Mutating a minibinder against a PepSY domain-containing protein

The target is a PepSY domain-containing protein from Betaproteobacteria.

Target sequence: MTGRLKVAVAMVVMQLLTAAPARAAEDAALLKDLTSVIALLGMPCGQVVKAQRRGDNDYTAICRDGNRYRVHQNAQGRVVADKL

Starting binder: SLEDEIEELMVKILIILKKILKQLIKENGDDDEEDSEAIKELEEIIEKMLNALWMFIIKKYKKNQ

All structures and outcomes here are computed predictions, untested by experiment.

Q: In the starting binder, L14 rests on target L40, E47 forms a salt bridge with target R78, and N51 hydrogen-bonds to the backbone of target G77 and V79. Hypothetically, would L14Y/E47Q/N51S make binding worse or better?

A: Worse, by prediction. Y14 bonds to the backbone of target L40, but binder K18 loses its hold there. Q47 gives up the salt bridge, and S51 bonds only to target G77. Any of these losses could contribute.

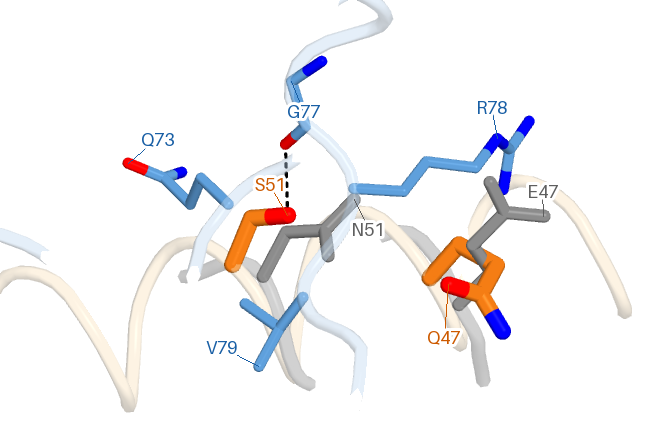
N51S and E47Q near target Q73, G77, R78 and V79, with old side chains gray, new ones orange and target residues blue. In every panel, a dashed line is a polar contact in that particular model; a bond that most other predictions lack is treated as absent in the text.

Q: Binder K60 forms a salt bridge with target D33. Is K60E favourable or unfavourable for binding?

A: Strongly unfavourable in the model. E60 finds no steady partner, probably because an attraction to the aspartate becomes a repulsion.

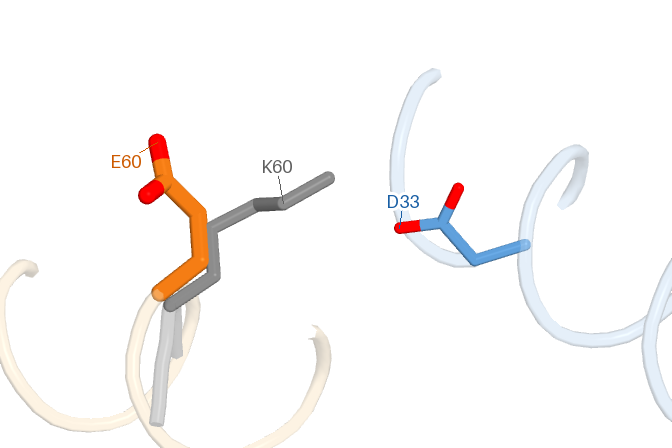
K60E beside target D33.

Q: Binder K48, on the second helix, has no lasting target contact. Is the K48E variant predicted to bind more strongly?

A: No, it appears comparable. E48 also stays clear of the target, which may explain why this charge reversal is tolerated.

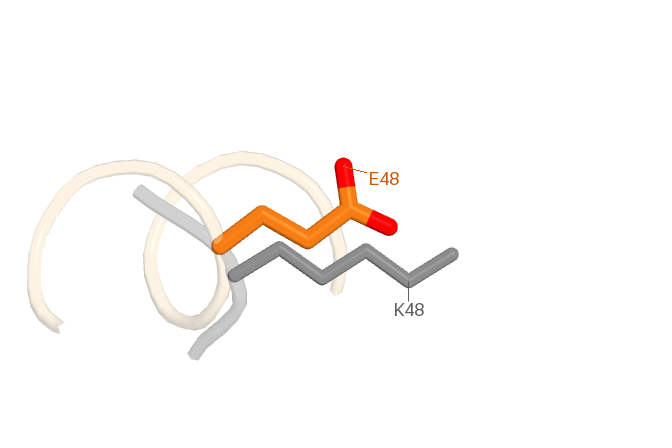
K48E, with no target residue close enough to draw.

Q: Binder L50 nestles against target L40, L41 and V79. Would L50Y be expected to make binding worse or better?

A: Far worse, by prediction. Y50 bonds to the backbone of target L40 but leaves V79, and binder N51 loses its bond to that valine. A large ring with a polar tip seems to fit this hydrophobic patch poorly.

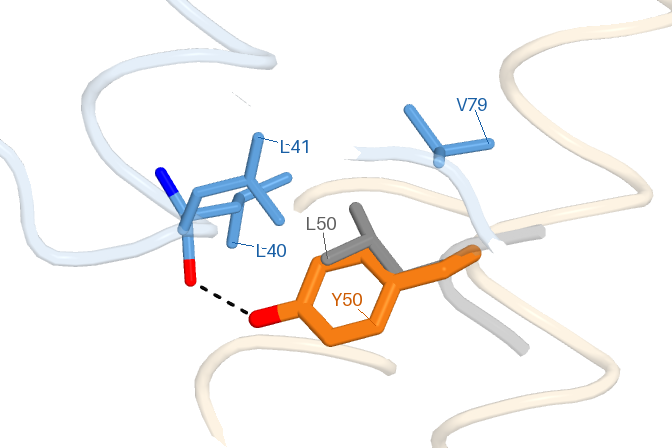
L50Y among target L40, L41 and V79.

Q: Binder L14 touches target L40, E47 pairs with target R78, and L50 covers the hydrophobic patch. Is L14Y/E47F/L50V favourable or unfavourable for binding?

A: The prediction is strongly unfavourable. All three positions keep their packing partners, but F47 cannot form the salt bridge, and binder N51 slips off target R78. The contacts do not fully explain so large a drop.

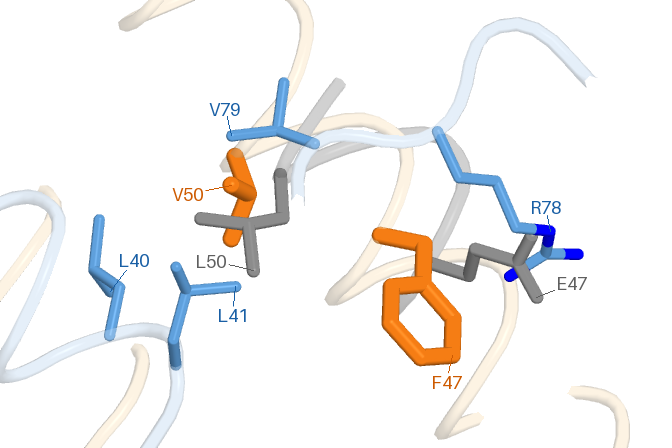
L50V and E47F with target L40, L41, R78 and V79.

Q: Binder E47 and K60 pair with target R78 and D33 respectively, while binder L50 sits on the patch. Is the E47S/L50F/K60L variant predicted to bind more strongly?

A: No, it appears to bind much more weakly. S47 hydrogen-bonds to target R78, F50 additionally reaches target V37, and L60 loses contact. The missing salt bridges or the bulky ring could be responsible.

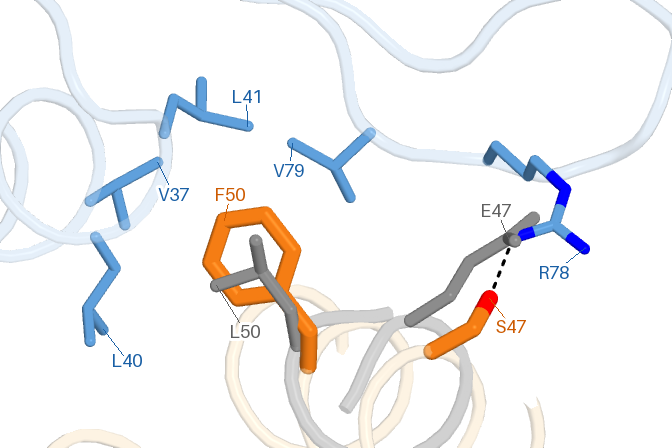
L50F and E47S with target V37, L40, L41, R78 and V79.

Q: Binder E7 lies near the like-charged target D33, E47 pairs with target R78, and I58 touches target N57. Hypothetically, would E7P/E47R/I58M make binding worse or better?

A: Neither, in the model. P7 leaves the aspartate, R47 puts a positive charge beside target R78, and M58 extends to target Y59. Gains and losses may cancel.

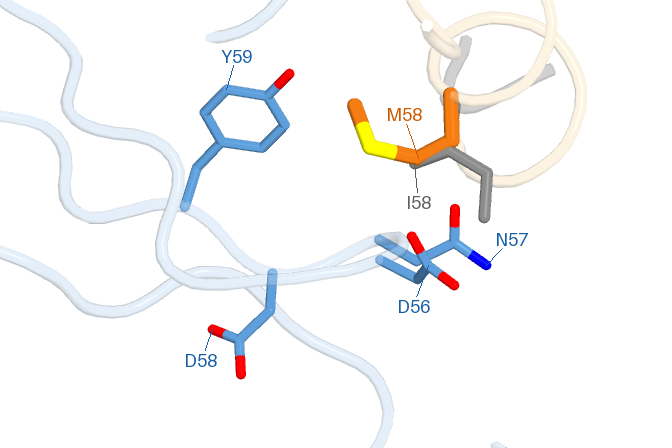
I58M near target D56, N57, D58 and Y59.

Q: Binder N51 bonds to the backbone of target G77 and V79 and leans on R78. Is N51T favourable or unfavourable for binding?

A: Neither; it is predicted to be neutral. T51 only grazes these residues and target Q73, suggesting that the asparagine's bonds are dispensable.

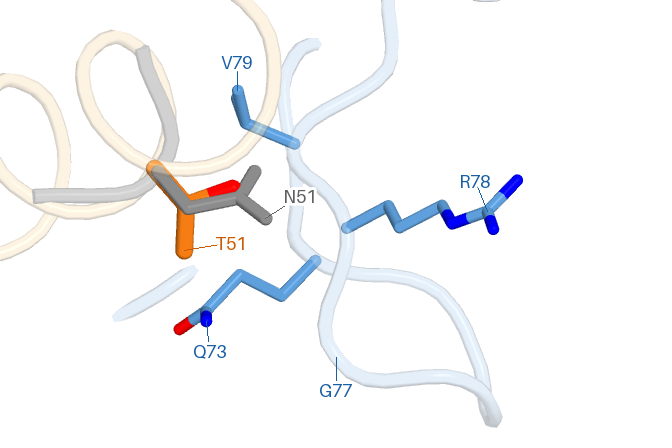
N51T near target Q73, G77, R78 and V79.

Q: Binder Y61 lies against E26, A29, L30 and D33 on a target helix, hydrogen-bonding to that aspartate and the helix backbone. Is the Y61R variant predicted to bind more strongly?

A: Yes, it appears to, and it becomes the best design so far. R61 stays on target L30 and bonds to target Y59 and the E26 backbone. A long, positive hydrogen-bond donor plausibly suits this acidic neighbourhood.

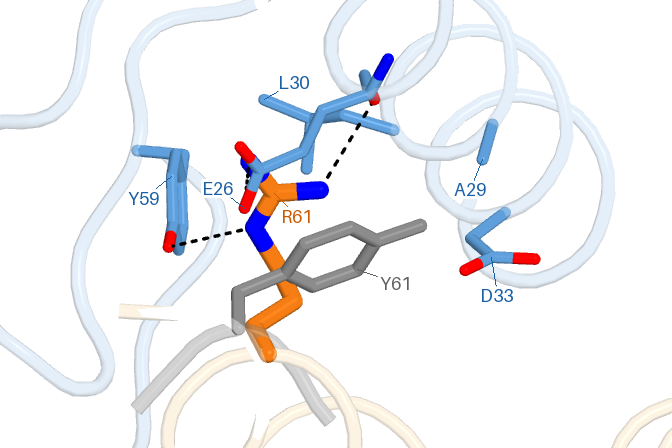
Y61R with target E26, A29, L30, D33 and Y59.

Q: With Y61R carried forward, binder W54 contacts target L34, V37, N57, Y59, V71 and V79. Binder E7 is near target D33, and Q65 brushes target R53. Hypothetically, would E7Y/W54I/Q65E make binding worse or better?

A: Far worse, by prediction. The binder can no longer be placed reliably, so its new contacts are unknown. Losing tryptophan's broad surface is a likely cause, though the other mutations may contribute.

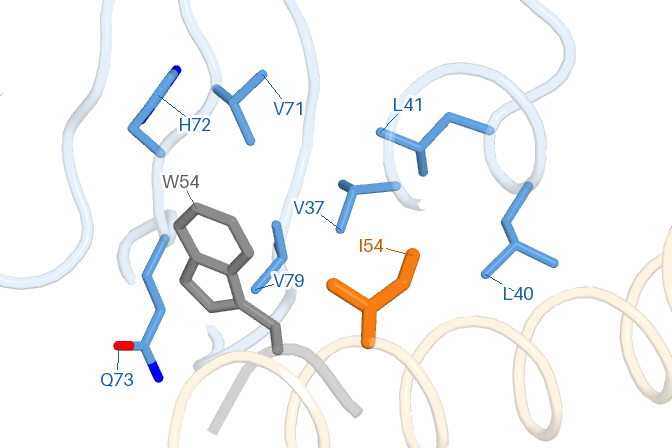
W54I with target V37, L40, L41, V71, H72, Q73 and V79.

Q: Binder W54 spans the target's helix and strands. Is W54F alone favourable or unfavourable for binding?

A: Unfavourable in the model. F54 picks up target H72 and Q73 but loses L34 and Y59. The smaller ring apparently cannot fill the site as tryptophan does.

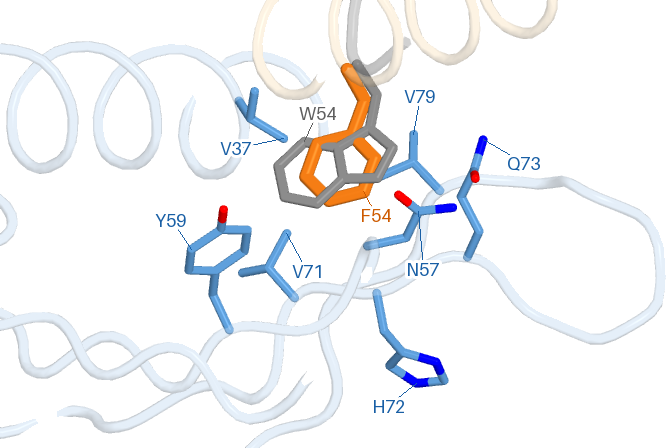
W54F among target V37, N57, Y59, V71, H72, Q73 and V79.

Q: Binder E7 neighbours target D33, K18 bonds to the backbone of target L40, and Q65 skims target R53. Is the E7R/K18R/Q65Y variant predicted to bind more strongly?

A: No, it is predicted to bind much more weakly. R7 gains a salt bridge to target D33, R18 keeps the backbone bond, and Y65 has no steady partner. However, binder V11 leaves target L40 and binder L50 leaves target V79, so lost packing may outweigh the new charge pair.

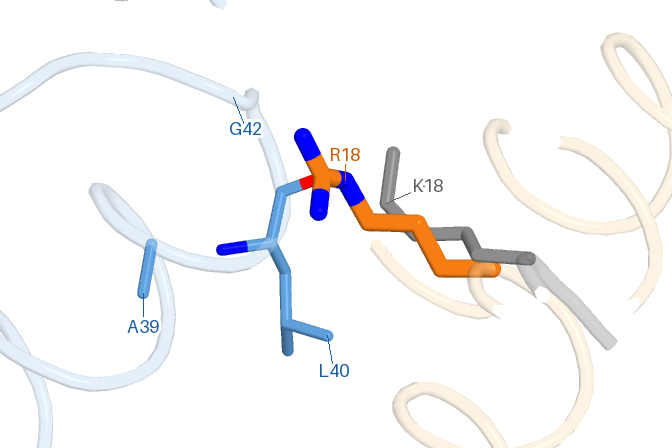
K18R near target A39, L40 and G42.

Q: Binder V11 touches target L40, N51 meets target R78 and the V79 backbone, and I58 rests on target D56 and N57. Hypothetically, would V11I/N51T/I58M make binding worse or better?

A: Better, by prediction, and these mutations join Y61R in the best design so far. I11 and T51 keep the old partners, while M58 trades target D56 for Y59. Binder W54 gains target Q73 and a bond to the N57 backbone, although binder K60 loses its salt bridge. Snugger packing may explain the gain, but no single mutation can be credited.

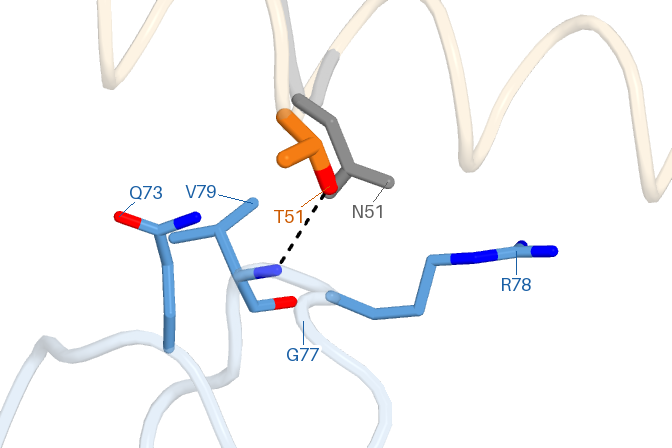
N51T beside target Q73, G77, R78 and V79.

Q: In this design, binder L50 still covers target L40, L41 and V79. Is L50V favourable or unfavourable for binding?

A: Neither; it looks neutral in the model. V50 keeps the same partners, so the patch seems to accept a smaller aliphatic side chain more readily than tyrosine.

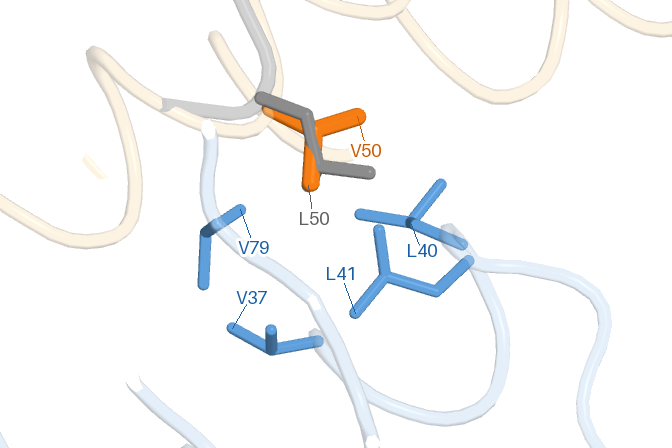
L50V among target V37, L40, L41 and V79.

Q: Binder E7 remains close to the negative target D33. Is the E7Q variant predicted to bind more strongly?

A: No, it appears comparable. Q7 replaces the like-charge encounter with a hydrogen bond, so the repulsion probably costs little.

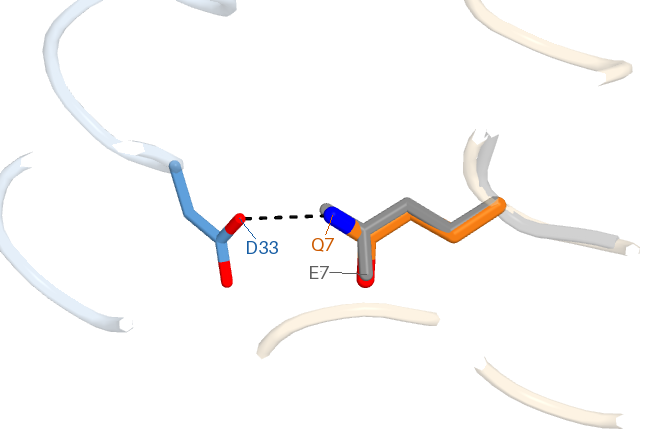
E7Q beside target D33.

Q: On the binder's first helix, E7 is near target D33, I16 has no steady target contact, and K18 holds target L40. Would E7Q/I16G/K18R be expected to make binding worse or better?

A: Neither, by prediction. Q7 bonds to the aspartate, G16 stays off the target, and R18 reproduces lysine's packing and backbone bond. Glycine often destabilises helices, but no net cost shows here.

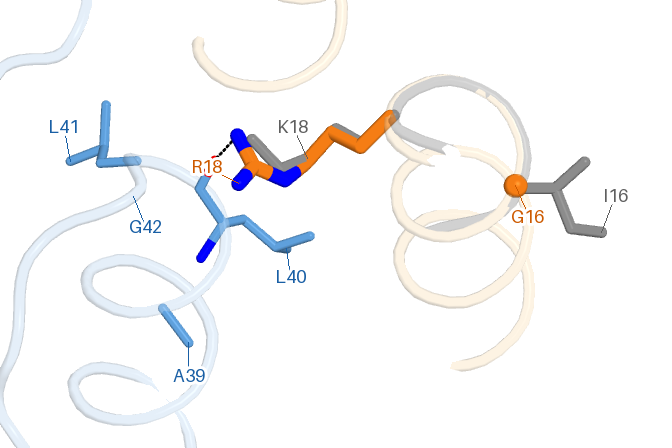
K18R and I16G with target A39, L40, L41 and G42.

Q: Binder D32 sits in a loop without lasting target contact. Is D32N favourable or unfavourable for binding?

A: Neither; the computed effect is neutral. N32 likewise finds no partner, presumably being too far from the interface.

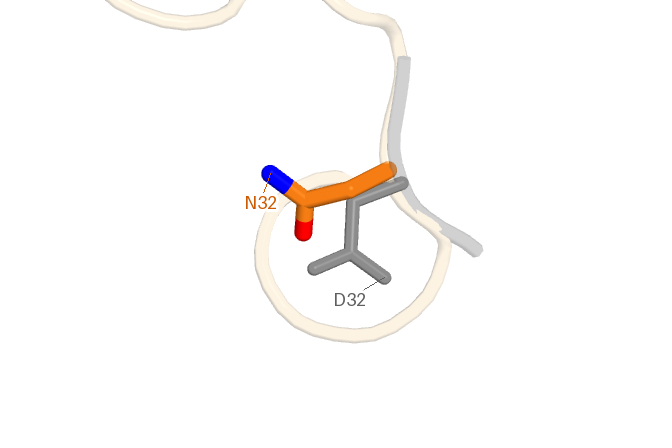
D32N, with no target residue near enough to show.

Q: Binder E47 pairs with target R78, K48 has no steady partner, and L50 covers the hydrophobic patch. Is the E47A/K48E/L50V variant predicted to bind more strongly?

A: No, it appears comparable. A47 still touches target R78, E48 just brushes it, and V50 keeps the patch, while binder I11 leaves target L40. The salt bridge seems dispensable in this setting.

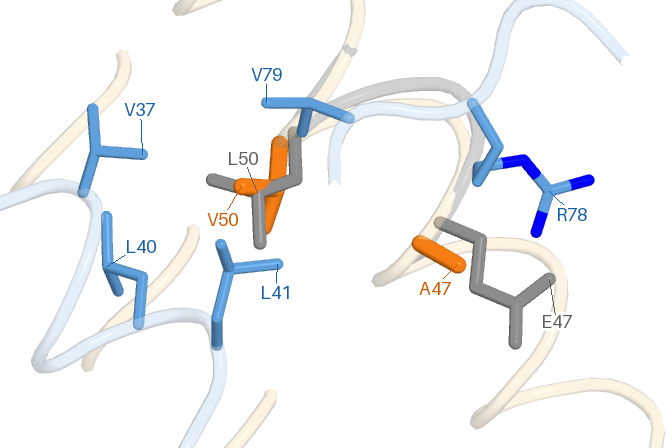
L50V and E47A with target V37, L40, L41, R78 and V79.

The best design overall carries V11I/N51T/I58M/Y61R and is predicted to bind better than the starting binder: SLEDEIEELMIKILIILKKILKQLIKENGDDDEEDSEAIKELEEIIEKMLTALWMFIMKKRKKNQ

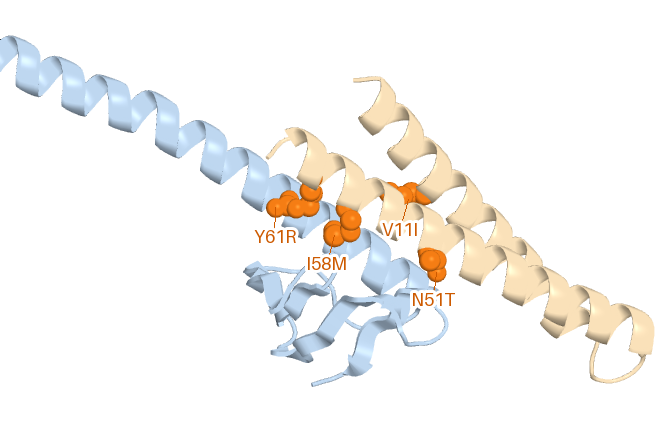
The final complex, with the target pale blue, the binder pale orange and the side chains that differ from the start as orange spheres.

The predictions favour a binder with tryptophan at 54, reaching from target L34 and V37 to Y59, V71 and V79, and leucine or valine at 50 against target L40, L41 and V79. Binder I11, L14 and a lysine or arginine at 18 gather around target L40. Arginine is favoured at binder position 61, where it ends up in a salt bridge with target E26. Binder T51 and M58, along the target's strands, are favoured in combination with I11.

The predictions argue against shrinking binder W54, placing tyrosine at 50 (and possibly phenylalanine), or putting a negative charge at 60 near target D33. Binder positions 7, 32, 47 and 48 tolerate some change, and an added hydrogen bond or salt bridge does not ensure stronger predicted binding when hydrophobic packing is lost.